An isoleucine lies among glutamates and glutamines on a helix of the target, offering a nonpolar patch in a largely polar, acidic site. The target is a DUF4440 domain-containing protein from Pseudomonadota, and the binder is a helical miniprotein of 68 residues.

Target sequence: MPSEKELTAHQSVIELHQWIEDVFTGRAGHPSTLEKLLSSFSASFSMITIKGQLIGLAEVETLFRQQSSGRPELRIEIDACETLAETAESVVCRYRETHHWQGSVQSRWSLAIIDIDNGQPVWRYLHETAIAQ

Starting binder sequence: MSELEKLLAKLAELIKKNPDARKLRQSVDFYASEYKRHGGSKELDAWIFRQLKKVDKAMKKYLKAKAQ

A model of the two together, with the target as the first chain:
């Protein structure tokens, strides 16, 4: 019984990470995939990285710009996306994010709060926890 | 077999024939999973079908670019 809001949020989890992969690998389109990616975040966005660092949108933008084209063989796979809560404005998703790069595999559980603003997903919060191998 | 199910089956076959289309596979797998979980609602099925038509358009563009 998912709402359209829930499906939109899950779709955004997939699409956002496809855009992130395009930026890190150097496969950016026009208009710039980076600008589309950055416009998906709330101005008040914050996240906890897999290293436990609290960062905001400015730091995320710097990361994406500095790492652009820096990981040409990176592959990001998303699975196990589940809605944990839904309000009138937001969807809380938990999903598994797996990075394949240079023969290594790193997975994390990610929790996202995604606002749905006029049918558009806007990322408010992301919390990542590394999955030990 | 509904038009949604026909389109899913078509896209699933195209994904098998085009293993390098990873992102399109992710999208098809997502909508197939959502349809399996929640299919049968008129509104949700219509939304899923609209998304699958967008994926079909992207697949055609991918195949055209690959052929050139």

All structures here are computed, so every effect on binding is a prediction, not a measurement. Each step makes one or two mutations in the binder and is compared with the parent sequence, the best design up to that point.

Problem: What do K23T and H38V, both on the binder's second helix, do?

Solution: The variant scores below the parent sequence and is dropped. K23 meets target Q18 and forms a salt bridge with target D22, while H38 rests against target P2. The variant cannot be placed reliably, so its contacts are unknown.

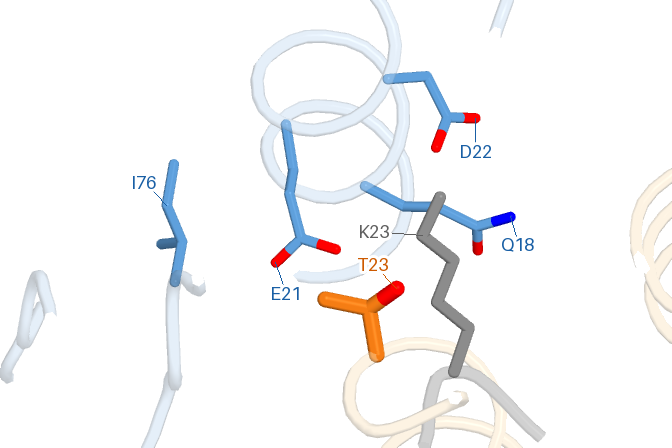
K23T is shown near target Q18, E21 and D22, with the old side chain gray, the new one orange and target residues blue. Here and below, any dashes link polar atoms that lie close in one sampled model; the text goes by what most predictions agree on, which may be fewer bonds.

Problem: How does K23H fare with Q51I on the third helix?

Solution: Predicted affinity is lower. No dependable pose emerges, but histidine is mostly uncharged, and isoleucine cannot reproduce the side-chain hydrogen bond from Q51 to target Q11. Either change could matter.

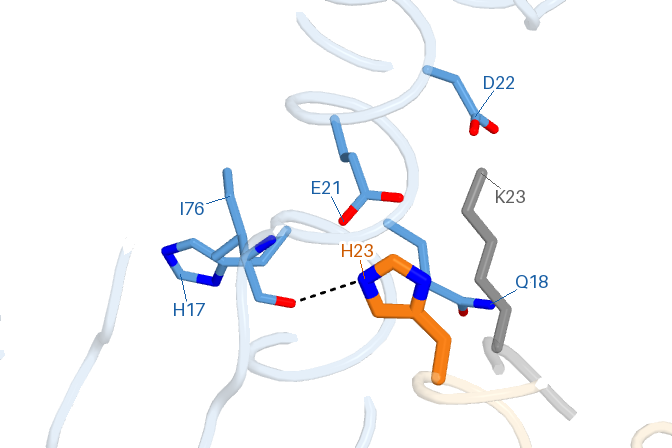
K23H is shown near target Q18, E21 and D22.

Problem: What if K23T is paired with Q26F, a helical turn away?

Solution: The pair is inferior by the score. Q26 lies against target I14 and hydrogen-bonds to target Q18, a bond phenylalanine cannot make. Where the new side chains sit is uncertain.

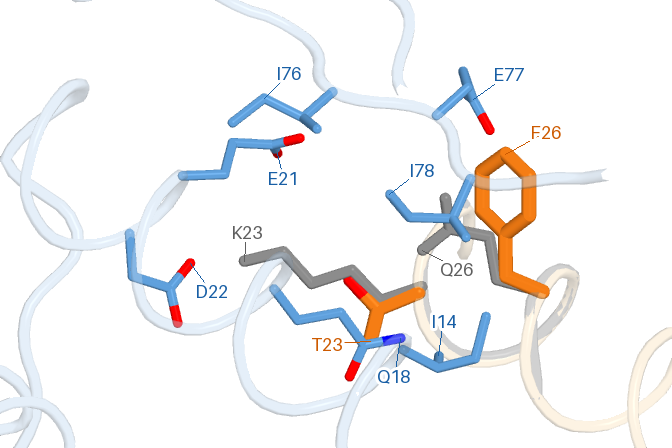
K23T and Q26F are laid onto the earlier pose near target I14, Q18 and D22.

Problem: What follows from S27F on the second helix?

Solution: It is predicted to bind far better and becomes the parent sequence. Serine only grazes target Q18, whereas phenylalanine lies across target I14, E15 and Q18. The ring probably buries the isoleucine and the carbon stems of its polar neighbors. Elsewhere, binder L44 gains contact with target E4, while binder W47 and Q51 lose hydrogen bonds to target E4 and Q11, respectively.

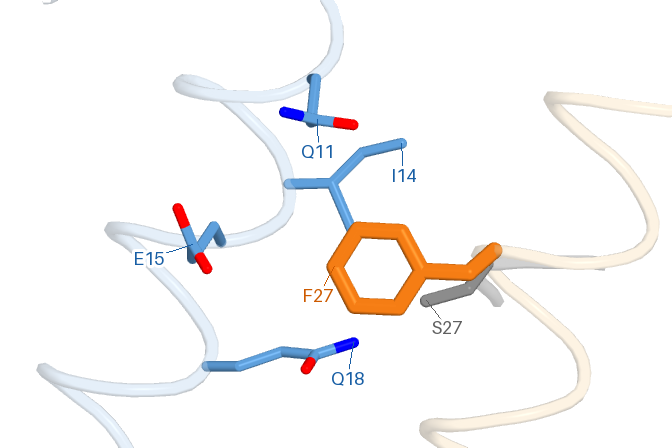
S27F is shown with target I14, E15 and Q18.

Problem: How do E34A on the second helix and L44I on the third compare?

Solution: They score above the parent sequence and are carried forward. A34 touches target L7 more lightly than glutamate does, and residue 44 shifts from target P2 and E4 onto L7. Shedding a negative charge near an acidic surface may help, as may the new nonpolar contact, but the effects cannot be separated.

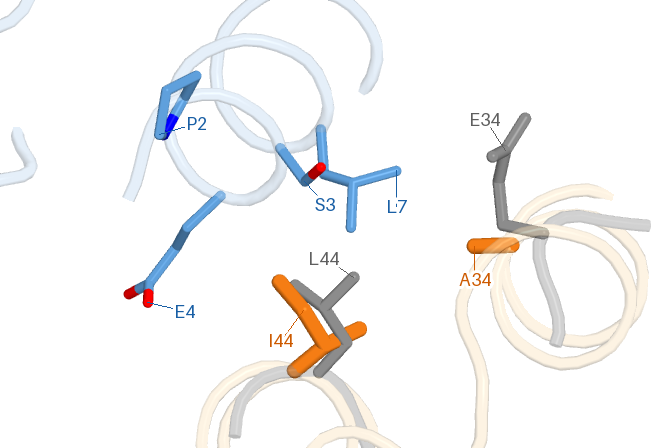
L44I and E34A are shown with target P2, E4 and L7.

Problem: What about E43Q and I44Y, neighbors on the third helix?

Solution: Predicted affinity is far lower, so E43 and I44 stay. Glutamine removes a like charge near target E4, but tyrosine replaces the isoleucine lying against target L7. The ring may be too bulky, though there is no trustworthy pose to confirm it.

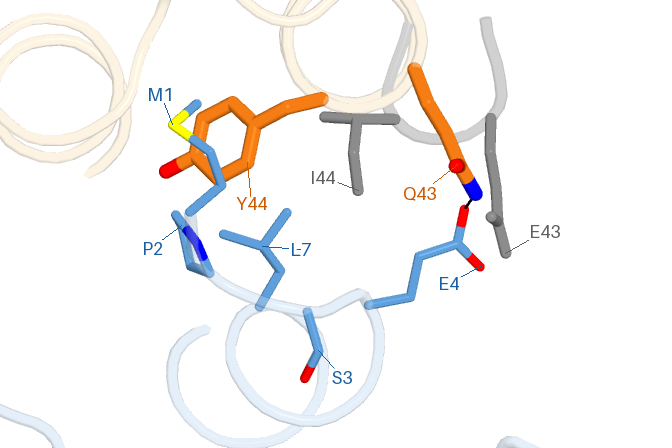
I44Y and E43Q are shown with target P2, E4 and L7.

Problem: What happens with K23E and, on the third helix, R50M?

Solution: The variant scores far below the parent sequence. K23 now forms salt bridges with target E21 and D22. Glutamate keeps the contact with target Q18 and pairs with target R27, but faces both acids with a like charge. M50 also gives up the salt bridge to target E4, so either mutation may contribute.

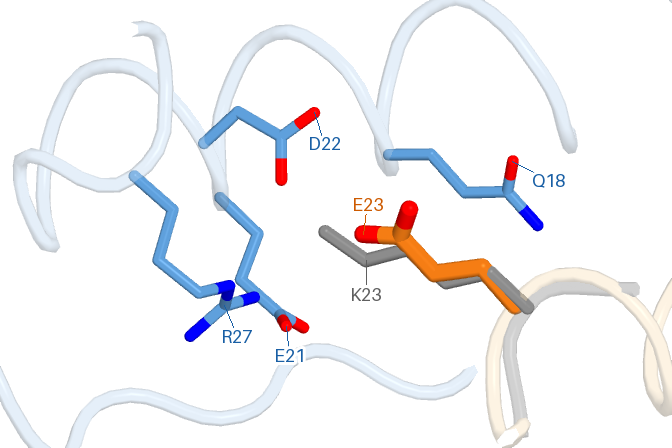
K23E is shown with target Q18, E21, D22 and R27.

Problem: How does K23Y fare alone?

Solution: It is predicted to bind far worse. Tyrosine still leans on target Q18 and hydrogen-bonds to target E21 and R27, but the salt bridges and the backbone hydrogen bond to Q18 disappear. Neutral polar contacts seem a poor substitute beside these acids.

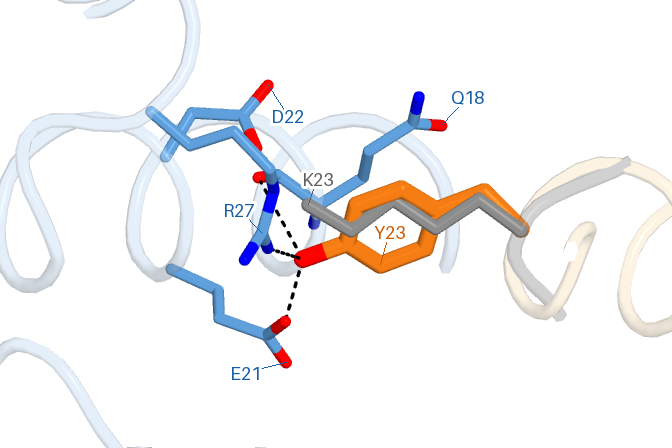
K23Y is shown with target Q18, E21, D22 and R27.

Problem: What do F30L and Y31S do in the middle of the second helix?

Solution: The pair is far inferior by the score. F30 spreads over target L7, H10, Q11 and I14, while Y31 touches and hydrogen-bonds to Q11. Smaller side chains probably cover less of this surface, although the variant's placement is unresolved.

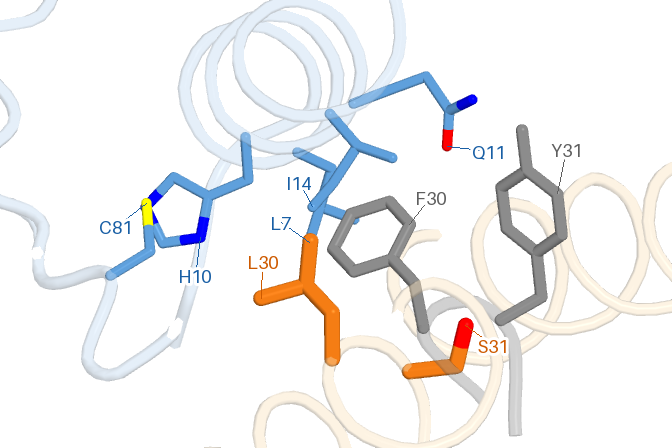
F30L and Y31S are shown with target L7, H10, Q11 and I14.

Problem: What is the effect of Q51T on the third helix?

Solution: Predicted affinity is far lower. Glutamine and threonine both merely brush target Q11, so the contacts do not explain the drop.

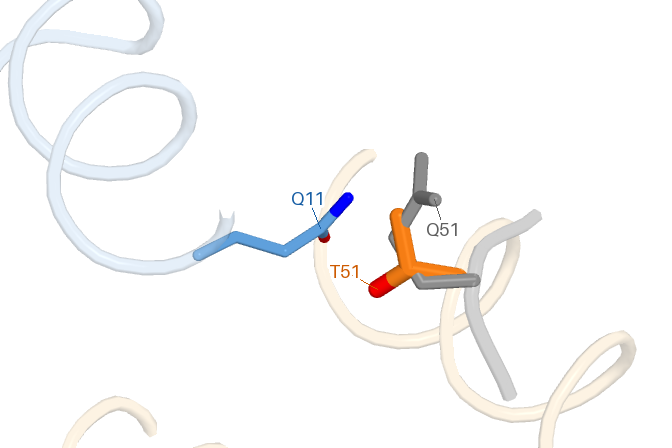
Q51T is shown with target Q11.

Problem: How does K23R compare?

Solution: It scores below the parent sequence, so lysine stays. Arginine keeps the same contacts, including the salt bridges to target E21 and D22, which suggests that charge alone is not enough. Binder Q26 loses its hydrogen bond to target Q18, a possible cost, while binder Q51 gains one to target Q11.

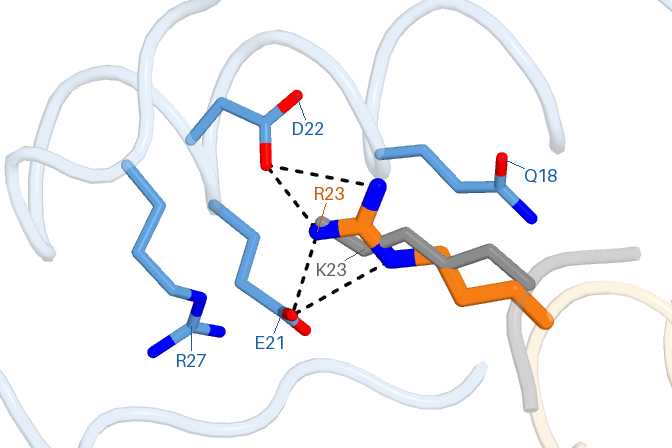
K23R is shown with target Q18, E21, D22 and R27.

Problem: What comes of R37E on the second helix together with R50K?

Solution: Predicted affinity is about the same, and neither mutation is kept. Residue 37 has no lasting target contact in either form, and K50 lacks arginine's salt bridge to target E4. That bridge appears dispensable.

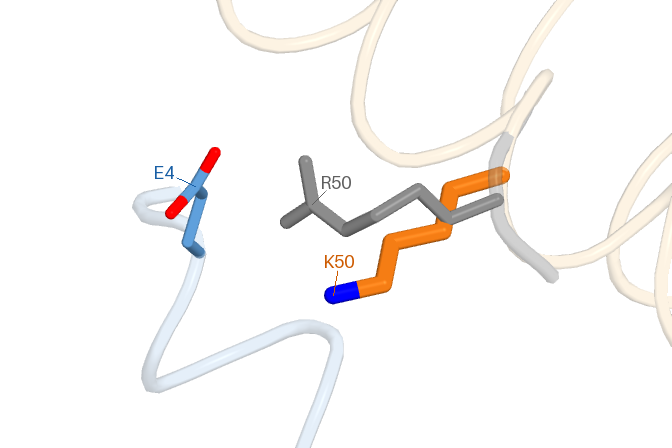
R50K is shown with target E4.

Problem: What about R22Y and R37K, toward opposite ends of the second helix?

Solution: The variant scores about level with the parent sequence, which is retained. R22 forms salt bridges with target E21 and E77 but sits near the like charge of target R27. Tyrosine hydrogen-bonds to E21 and R27 and still rests on target R75, perhaps an even trade. K37 finds no steady partner.

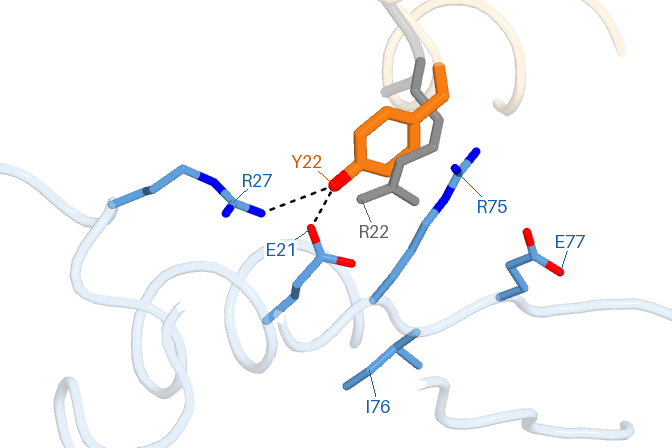
R22Y is shown with target E21, R27, R75 and E77.

Problem: How do H38A and I44L fare together?

Solution: They are superior by the score, and both enter the parent sequence. Residue 38 exchanges a faint contact with target L7 for faint ones with target M1 and P2. Residue 44, leucine again, leaves L7 for target M1, P2 and E4. Binder R37 also reaches P2, and binder R22 hydrogen-bonds to the backbone of target I76. Together the mutations may accommodate the target's N-terminus better.

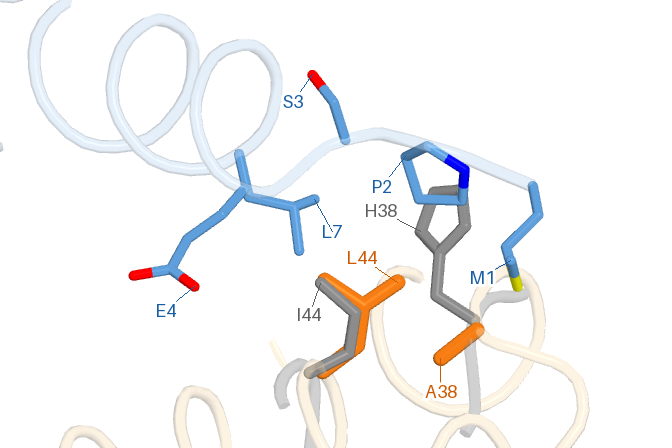
I44L and H38A are shown with target M1, P2, E4 and L7.

Problem: What do Q26W and A38Y, both on the second helix, do?

Solution: The variant is predicted to bind far worse. Tryptophan reaches target I14 but forfeits glutamine's hydrogen bonds to target Q18 and E77. Tyrosine settles against target P2, while binder R37 loses P2 and binder A34 loses target L7. Lost hydrogen bonds, crowding or both may be responsible.

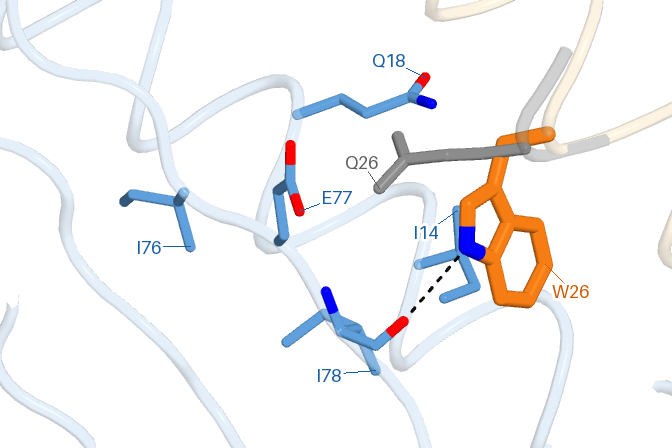
Q26W is shown with target I14, Q18 and E77.

Problem: What happens when R22K accompanies F27A?

Solution: The pair scores far below the parent sequence. The binder adopts a different pose, in which K22 holds none of arginine's contacts with target E21, R75, I76 and E77. Residue 27 leaves target I14, E15 and Q18 for P2. One or both original side chains probably help set the orientation.

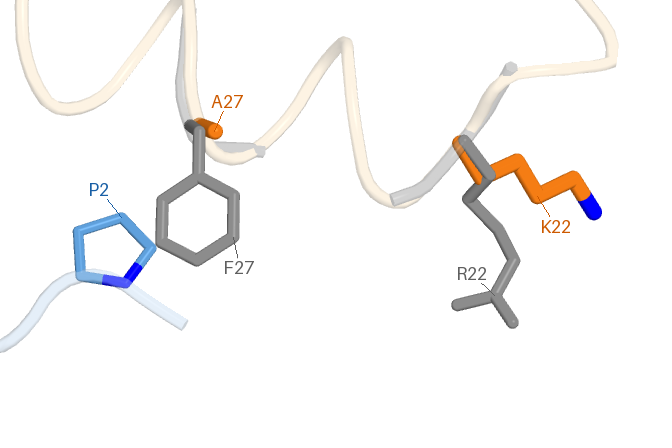
R22K and F27A are shown with target P2, with the old binder laid onto the new pose.

Problem: How does A34L on the second helix fare?

Solution: Predicted affinity is far lower, so alanine stays. In the parent sequence A34 fits against target L7, and leucine may need more room than is available. Without a reliable pose, that remains an inference.

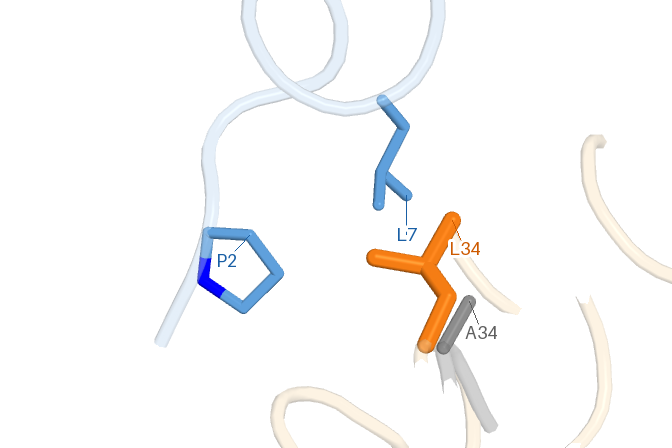
A34L is laid onto the earlier pose near target P2 and L7.

The best design overall carries S27F, E34A and H38A. It is predicted to bind far better than the start, and its interface is modeled with confidence.

Final binder sequence: MSELEKLLAKLAELIKKNPDARKLRQFVDFYASAYKRAGGSKELDAWIFRQLKKVDKAMKKYLKAKAQ

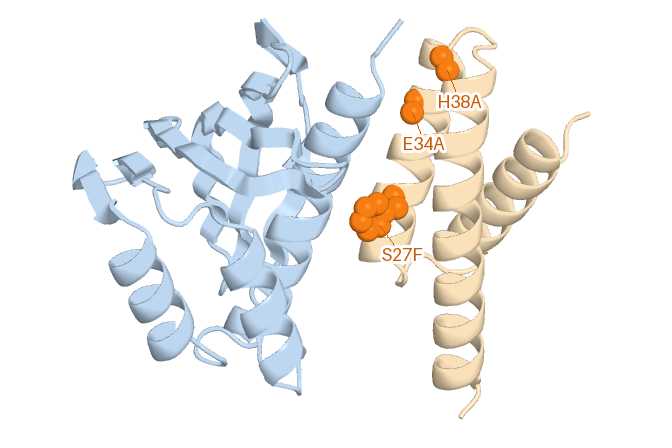
The whole final complex is shown with the target pale blue, the binder pale orange and side chains that differ from the start as orange spheres.

The predictions favor an aromatic center on the binder, with F27 and F30 covering target I14 and its neighbors, and Y31 and W47 meeting target Q11. Beside it they favor lysine at binder position 23 for target E21 and D22, and a hydrogen-bonding glutamine at 26. Position 22 suits a long side chain that reaches target E21 and R75, whether arginine or, apparently, tyrosine.

Toward the target's N-terminus, the favored combination is alanine at binder positions 34 and 38 with leucine at 44. The predictions argue against replacing K23, shrinking the central aromatics, or placing leucine at 34 or threonine at 51. Large aromatic side chains at 26, 38 and 44 also look unfavorable, though that evidence comes only from paired mutations.